# Side-chain swaps in a minibinder against thiamine diphosphokinase

The target is thiamine diphosphokinase from *Bacteroides heparinolyticus*.

Target sequence: METNDGGGGQMTVKNIHNKAEAVVLANGEYPAHPLPSEVLAKAPYVVCCDGAADEYIRRGNIPDAIIGDGDSLSKENMLRYGHLLHRINDQETNDQTKAVNFLLAQGKQRIAILGATGKREDHTLG

Starting binder: QEEESSIEFKIERKKGKVVIELSINGKKFTIIIFIESDDFTVEVEPKDNGIVFKVRKASNKDLEQ

Predicted complex (target, then binder):
């Protein structure tokens, strides 16, 4: 268990000030470690990248926004939550980058990105 | 490019996360990318009024450790 409140060595005020105003949940491996999982659970605003929304919803949550083209969403989630989908037409950026810039444009100043790693099939790096 | 804007961009790589501090037009942003595997790294560039970042497999050129 890795927590930042176990020993009293961390200032409680700093822990509060380190809260993310928004989270990007990318479509890699879903957060598994305690701290990233807590950051996701406590996030006041969650943006899911495309297919990550399906897993987030399956776990009982509702995203505030979804970034992508909608092809990765289940039919049920597209019907129920398609109104949260933002299709950003930017050929030079991935969905993770689009989601961060979406949040920056909203004035979010503390942003956490989760689930950005763990894709073994991603060979876009040449 | 606006001459009055100050674009500062700083990356701090730590165990399990990358902290990006960005200043655009005097507004300060903190972006924390949680990386749960040492096999990956992050490339970040400021572009326009935001950033571009890519998560990719770490290579021999990644001498963070």
């Amino acid at each position: 268990m890795e927590t930042n409140d176990g020993g009293g060595g961390q200032m409680t005020v700093k822990n509060i000030h380190n809260k993310a105003e928004a989270v990007v949940l990318a479509n890699g491996e879903y957060p598994a470690h305690p701290l990233p999982s807590e950051v996701l659970a406590k996030a006041p605003y969650v943006v899911c990248c495309d297919g990550a929304a399906d897993e987030y919803i399956r776990r009982g949550n509702i995203p505030d926004a979804i970034i992508g083209d909608g092809d990765s969403l289940s039919k049920e989630n597209m019907l129920r939550y398609g109104h949260l989908l933002h299709r950003i037409n930017d050929q030079e950026t991935n969905d993770q980058t689009k989601a961060v810039n979406f949040l920056l444009a909203q004035g979010k100043q503390r942003i956490a990105i989760l689930g950005a790693t763990g894709k073994r099939e991603d060979h876009t790096l040449g | 490019q606006e001459e009055e804007s100050s674009i500062e961009f700083k990356i701090e790589r730590k165990k399990g996360k990358v902290v990006i501090e960005l200043s655009i037009n005097g507004k300060k942003f903190t972006i924390i990318i949680f990386i749960e595997s040492d096999d990956f790294t992050v490339e970040v560039e400021p572009k326009d009024n935001g950033i571009v970042f890519k998560v990719r497999k770490a290579s021999n050129k990644d001498l963070e450790q």

All structures and binding effects here are computed rather than measured, and they could be mistaken.

1. Edited by F34N and E36D together, the binder was predicted to bind far less strongly than the starting baseline. Its Phe34 had rested against target Leu35, Pro36 and Leu114 and made a backbone hydrogen bond with Ile113, while its Glu36 had reached target His33. The variant could not be placed reliably, and this pairing alone could not show which swap was responsible.

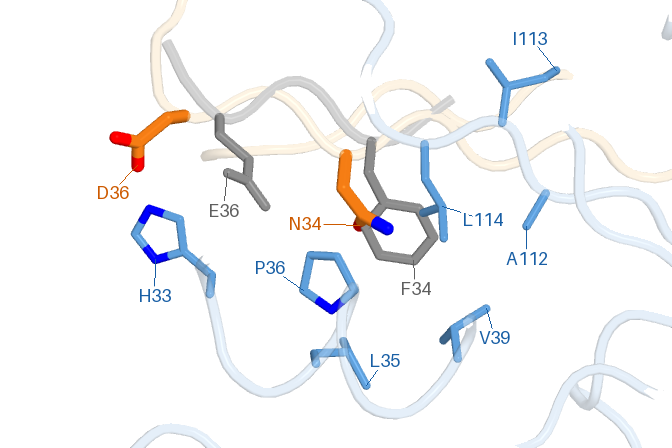
F34N and E36D, overlaid on the earlier pose near target His33, Leu35, Pro36 and Leu114, with old side chains gray, new ones orange and target residues blue. Each close-up shows one of several predicted models, with close polar atoms joined by dashes; some don't hold up in repeat predictions, and the text doesn't count them.

2. The sequence containing E36Q bound about as tightly as the baseline in the model. The binder's loop residue Glu36 had lain against target His33 and hydrogen-bonded to its backbone. Glutamine, equally long but neutral, still touched and hydrogen-bonded to that histidine, so the negative charge seemed dispensable. The baseline stayed as it was.

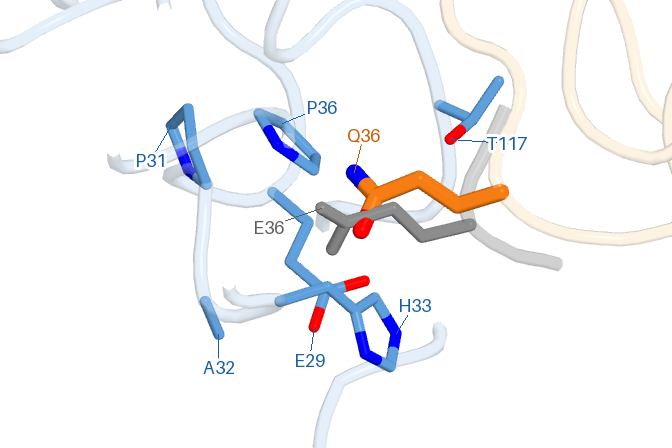
E36Q beside target Pro31, Ala32, His33 and Pro36.

3. If F34N were made alone, binding would probably be severely compromised. Again no trustworthy pose emerged, so this swap sufficed for a collapse like that of the first variant. A small polar amide is a poor substitute for a ring covering target Leu35, Pro36 and Leu114, and I inferred that the binder's Phe34 was a hydrophobic anchor. It was retained.

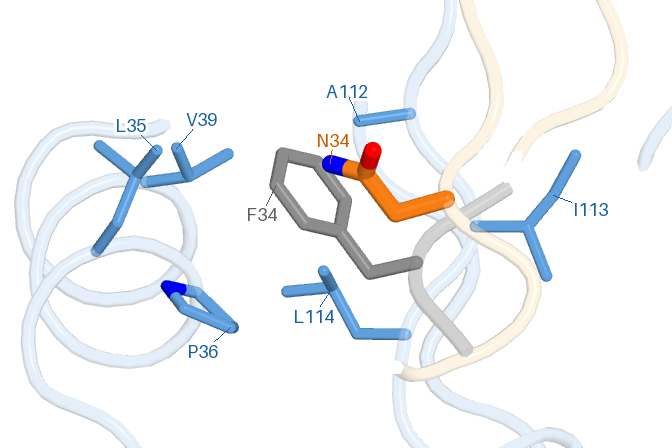
F34N, overlaid on the earlier pose among target Leu35, Pro36, Val39 and Leu114.

4. T30R was a probable improvement and became the new baseline. Position 30 lies in the binder's third strand, which pairs with a strand of the target, and arginine made the same backbone hydrogen bonds to target Gln109 and Ile111 as threonine had. The neighboring binder Ile31 gained contact with target Ile111. The strand may have seated better, though no contact of the arginine side chain explained the gain.

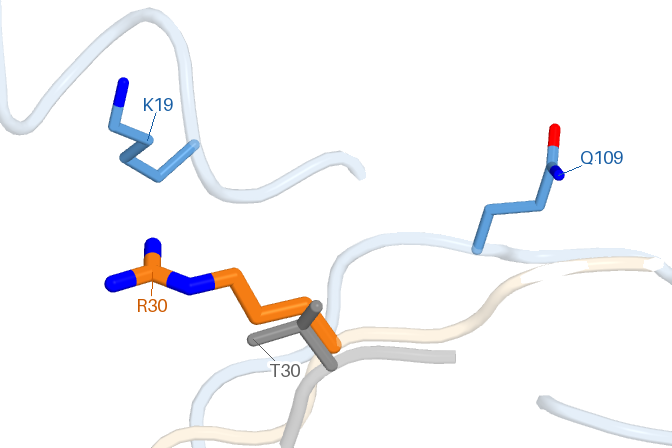
T30R near target Lys19 and Gln109.

5. The modelled interaction between the target and the E2N variant was essentially unaffected. Position 2 sits in a loop at the binder's amino terminus, where neither glutamate nor asparagine had any lasting contact with the target. The swap was not carried forward.

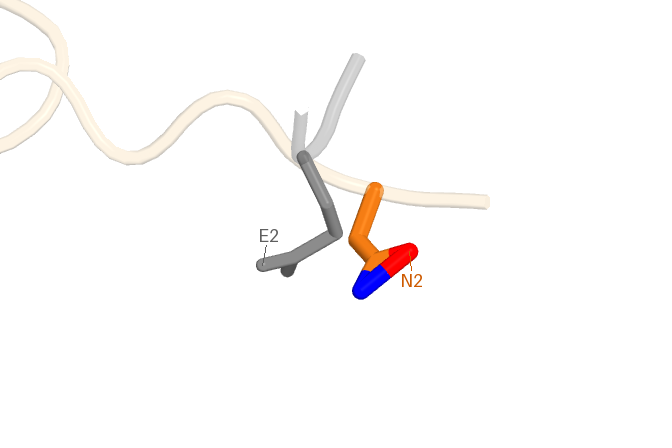
E2N, with no target residue near enough to be drawn.

6. With F29W in place, the target was predicted to be engaged far worse than by the baseline. Phe29, in the binder's pairing strand, had fitted against target Leu104, Lys108 and Gln109. Tryptophan kept Leu104 and Gln109 but traded the packing on Lys108 for a hydrogen bond to its backbone. Elsewhere, binder Lys47 gained a salt bridge to target Glu92, and binder Val55 left target Thr117. The larger ring may have shifted the binder, and the swap was dropped despite its new polar contacts.

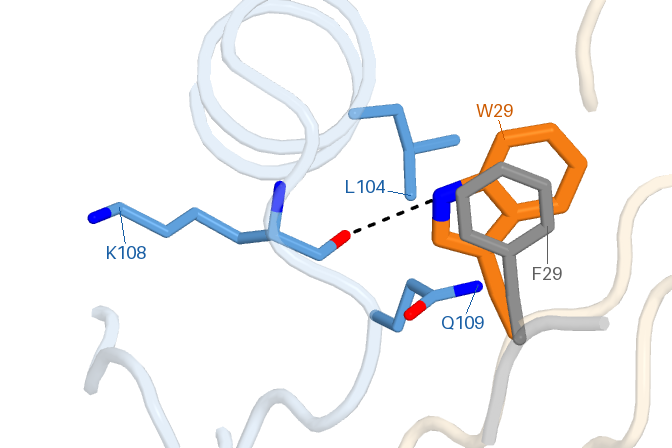
F29W against target Leu104, Lys108 and Gln109.

7. Edited by R30L and I32E, the binder was expected to bind about as strongly as before, and the baseline stood. Both positions kept their backbone hydrogen bonds, 30 with target Gln109 and Ile111, and 32 with Ile111 and Ile113. Binder Ile31, Phe40 and Ile51 lost their respective contacts with target Ile111, Gly118 and Val100. Main-chain pairing can accommodate very different side chains, although opposing effects of the two swaps could also have cancelled.

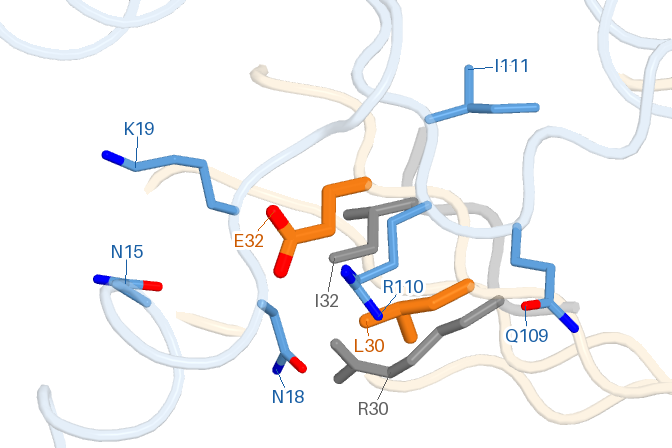
R30L and I32E near target Asn15, Asn18, Lys19 and Arg110.

8. The sequence containing F53I was predicted to bind more tightly and took over as the baseline. Phe53, in the binder's fifth strand, had pressed on target Gln96, Thr97, Val100 and Ile113. Isoleucine gave up that packing but kept the backbone hydrogen bonds to target Asn94 and Thr97. Binder Ile31 now reached target Val100, while binder Val52 eased off target Thr97. Perhaps the ring had crowded this helix face, and a smaller residue that favors strands let its neighbors settle.

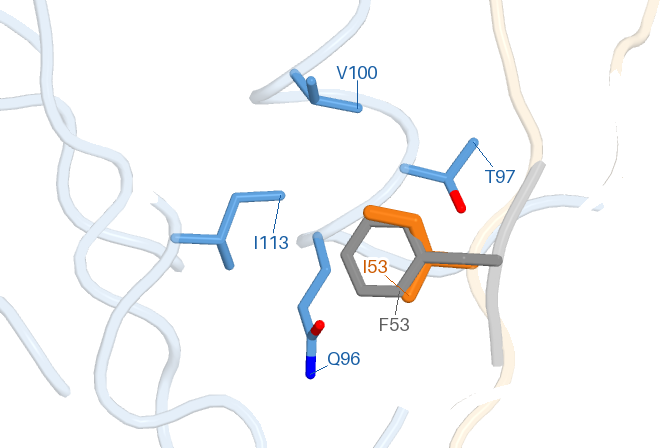
F53I facing target Gln96, Thr97, Val100 and Ile113.

9. If I31F and I32H were made, binding would probably be badly weakened. The binder's Ile31 had nestled among target Val100, Leu104, Ile111 and Ile113, and phenylalanine kept all but Ile113. His32 preserved the backbone pairing. Farther along the binder, Phe29 lost target Lys108 and Glu36 lost target Pro31 and Pro36. That suggested a disturbance along the whole strand, but neither swap could be blamed alone, and both were discarded.

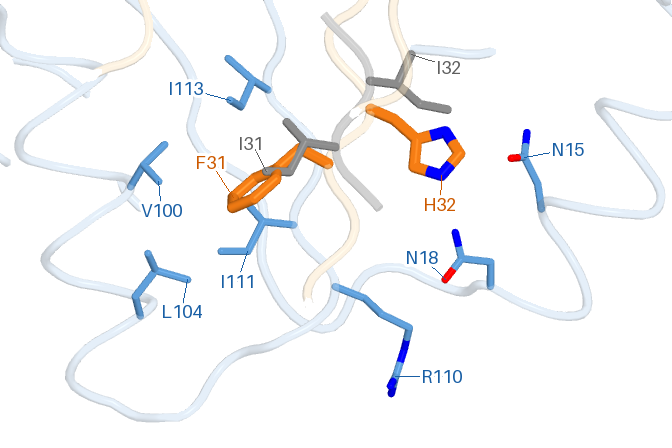
I31F and I32H near target Val100, Leu104, Arg110, Ile111 and Ile113.

10. I31A with I33N was a probable impairment, and a large one. The binder's Ile31 had filled the hydrophobic patch around target Val100 and Ile111, and its Ile33 had leaned on target Ile113. The variant had no dependable pose and was set aside. Shrinking one side chain and making the other polar presumably stripped too much nonpolar surface from the strand, though their shares could not be separated.

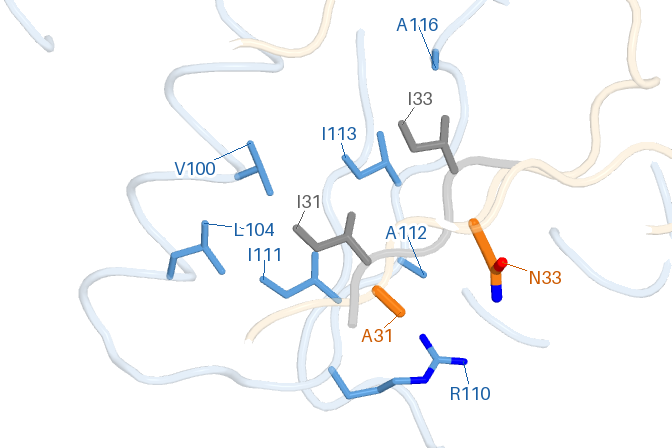
I31A and I33N, overlaid on the earlier pose near target Val100, Leu104, Ile111 and Ile113.

11. The predicted interaction between the target and the F29R variant suffered. Arginine still lay against target Leu104 and Gln109 but, like tryptophan, lost the packing on Lys108. Binder Lys27 and Lys28 also let go of target Gln109, and binder Ile31 lost target Val100. A flexible, charged chain probably supported this end of the strand less well than the phenyl ring, so Phe29 stayed.

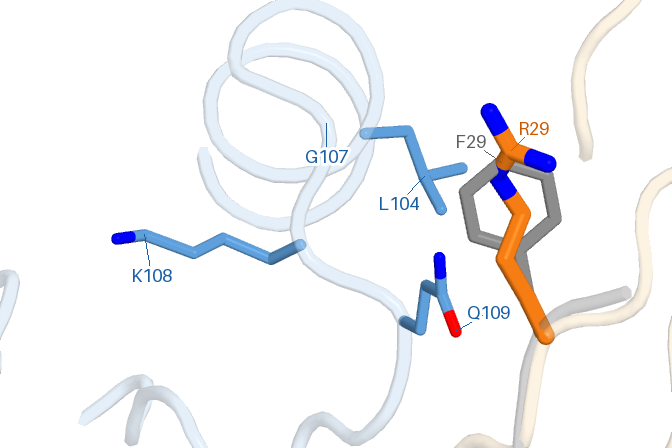
F29R beside target Leu104, Gly107, Lys108 and Gln109.

12. With F29I in place, the target was engaged worse than by the baseline in the model. Isoleucine also held target Leu104 and Gln109 while missing Lys108. Binder Ile31 came away from target Val100, Leu104 and Ile111, although binder Ile35 gained target Thr117. Hydrophobicity alone was apparently not enough, and the size and flat shape of phenylalanine seemed to matter. The baseline was unchanged.

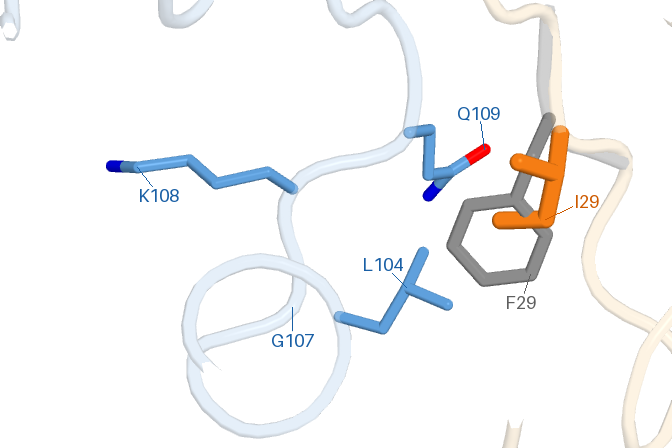
F29I beside target Leu104, Gly107, Lys108 and Gln109.

13. Edited by I32L, the binder was predicted to bind less strongly. Leucine kept the backbone hydrogen bonds to target Ile111 and Ile113. Binder Ile31 lost target Leu104 and binder Glu36 lost target Pro31 and Ala32, while binder Leu22, Ile35 and Val52 picked up contacts. These scattered changes did not explain the decline, especially as glutamate had been tolerated here alongside R30L. Ile32 remained.

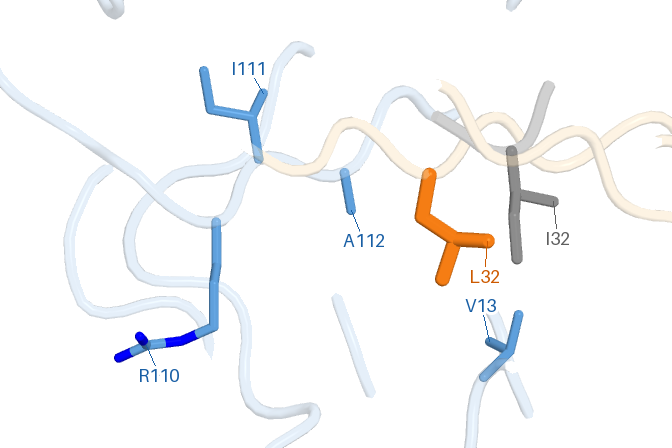
I32L near target Val13, Arg110, Ile111 and Ala112.

14. The sequence containing I31L and I51V bound more tightly in the prediction, and both swaps entered the baseline. The binder's Leu31 kept target Val100 and Ile111 but released Leu104 and Ile113. Its Val51, in the fifth strand, kept the backbone hydrogen bond to target Asn101 but no longer touched Val100. Binder Ile53 gained target Gln96, while binder Phe40 lost target Gly118. The aliphatic side chains may have shared the space around the target helix more comfortably, but neither swap was tested alone.

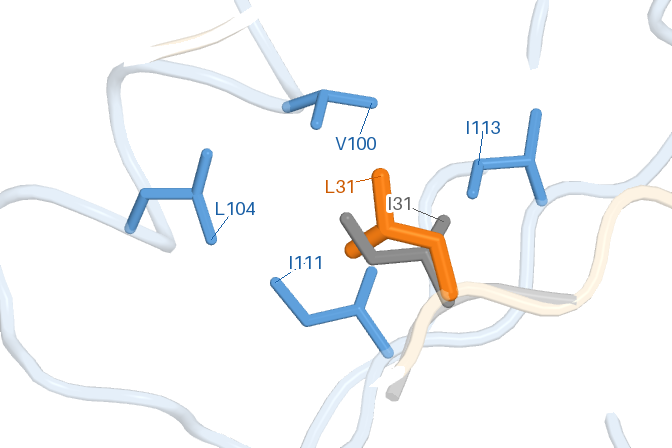
I31L among target Val100, Leu104, Ile111 and Ile113.

15. If I35S and V55T were made, binding would probably be greatly compromised. The binder's loop residue Ile35 had only grazed target Thr117, and its Val55 had rested against that threonine. Ser35 hydrogen-bonded to Thr117, while Thr55 hydrogen-bonded to target Gln96 and the backbone of Ala116. Binder Ile53 lost target Gln96, and binder Glu36 shifted from target Pro36 toward Glu29 and Ala32. The new bonds may not have repaid the cost of taking hydroxyls out of water, and the pair was rejected.

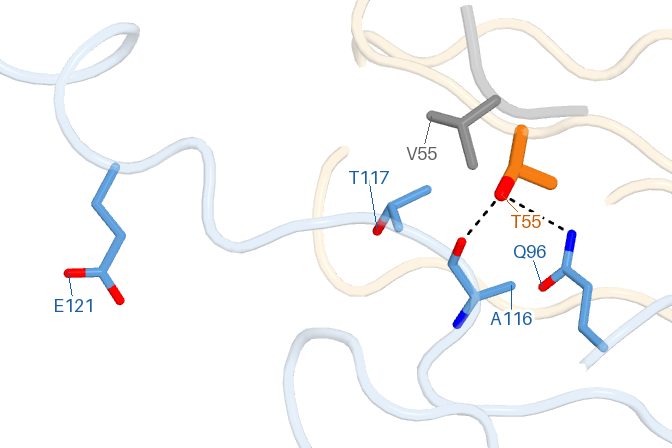
V55T near target Gln96, Ala116, Thr117 and Glu121.

16. V52N was a probable impairment and was not kept. Val52, in the binder's fifth strand, had just brushed target Thr97, and asparagine formed a hydrogen bond to it. Asparagine suits a strand less well than valine does, which may have outweighed that bond, but the contacts alone did not account for the loss.

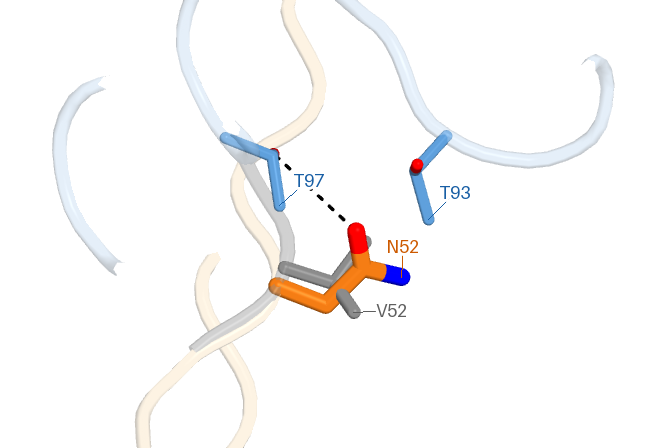
V52N beside target Thr93 and Thr97.

The best design carried T30R, I31L, I51V and F53I. It was predicted to bind far better than the starting binder, with a confidently modelled interface.

Final binder: QEEESSIEFKIERKKGKVVIELSINGKKFRLIIFIESDDFTVEVEPKDNGVVIKVRKASNKDLEQ

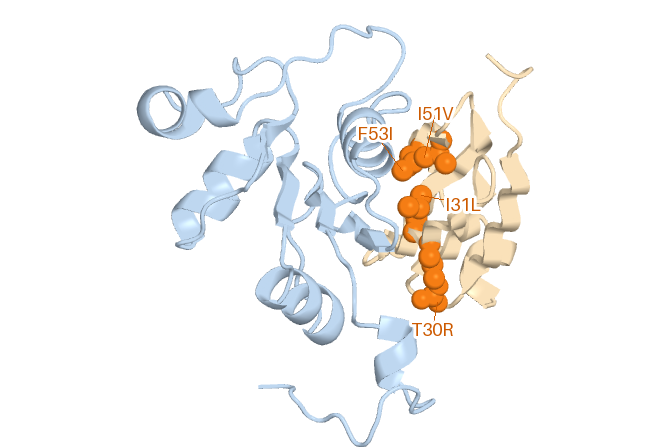
The final complex, with the target pale blue, the binder pale orange and the side chains that differ from the start shown as orange spheres.

The predictions favor a binder whose strand, around positions 28 to 34, pairs through its backbone with target Gln109, Ile111 and Ile113. Phenylalanine is preferred near each end: at binder 29 against target Leu104, Lys108 and Gln109, and at binder 34 against target Leu35, Pro36, Val39 and Leu114. Between them, medium aliphatic side chains suit binder 31 and 33, facing target Val100, Ile111 and Ile113. Binder 30 and 32 contribute mainly backbone bonds, yet their side chains still matter, with arginine favored over threonine at 30 and isoleucine over leucine at 32.

Along the target helix bearing Gln96, Thr97, Val100 and Asn101, the models favor compact branched residues on the binder: isoleucine at 53, valine at 52 and, together with Leu31, valine at 51. Binder 36 can meet target His33 with either glutamate or glutamine. The predictions argue against replacing either phenylalanine, and against exchanging nonpolar interface residues for small polar ones, which lowered predicted binding even where new hydrogen bonds formed.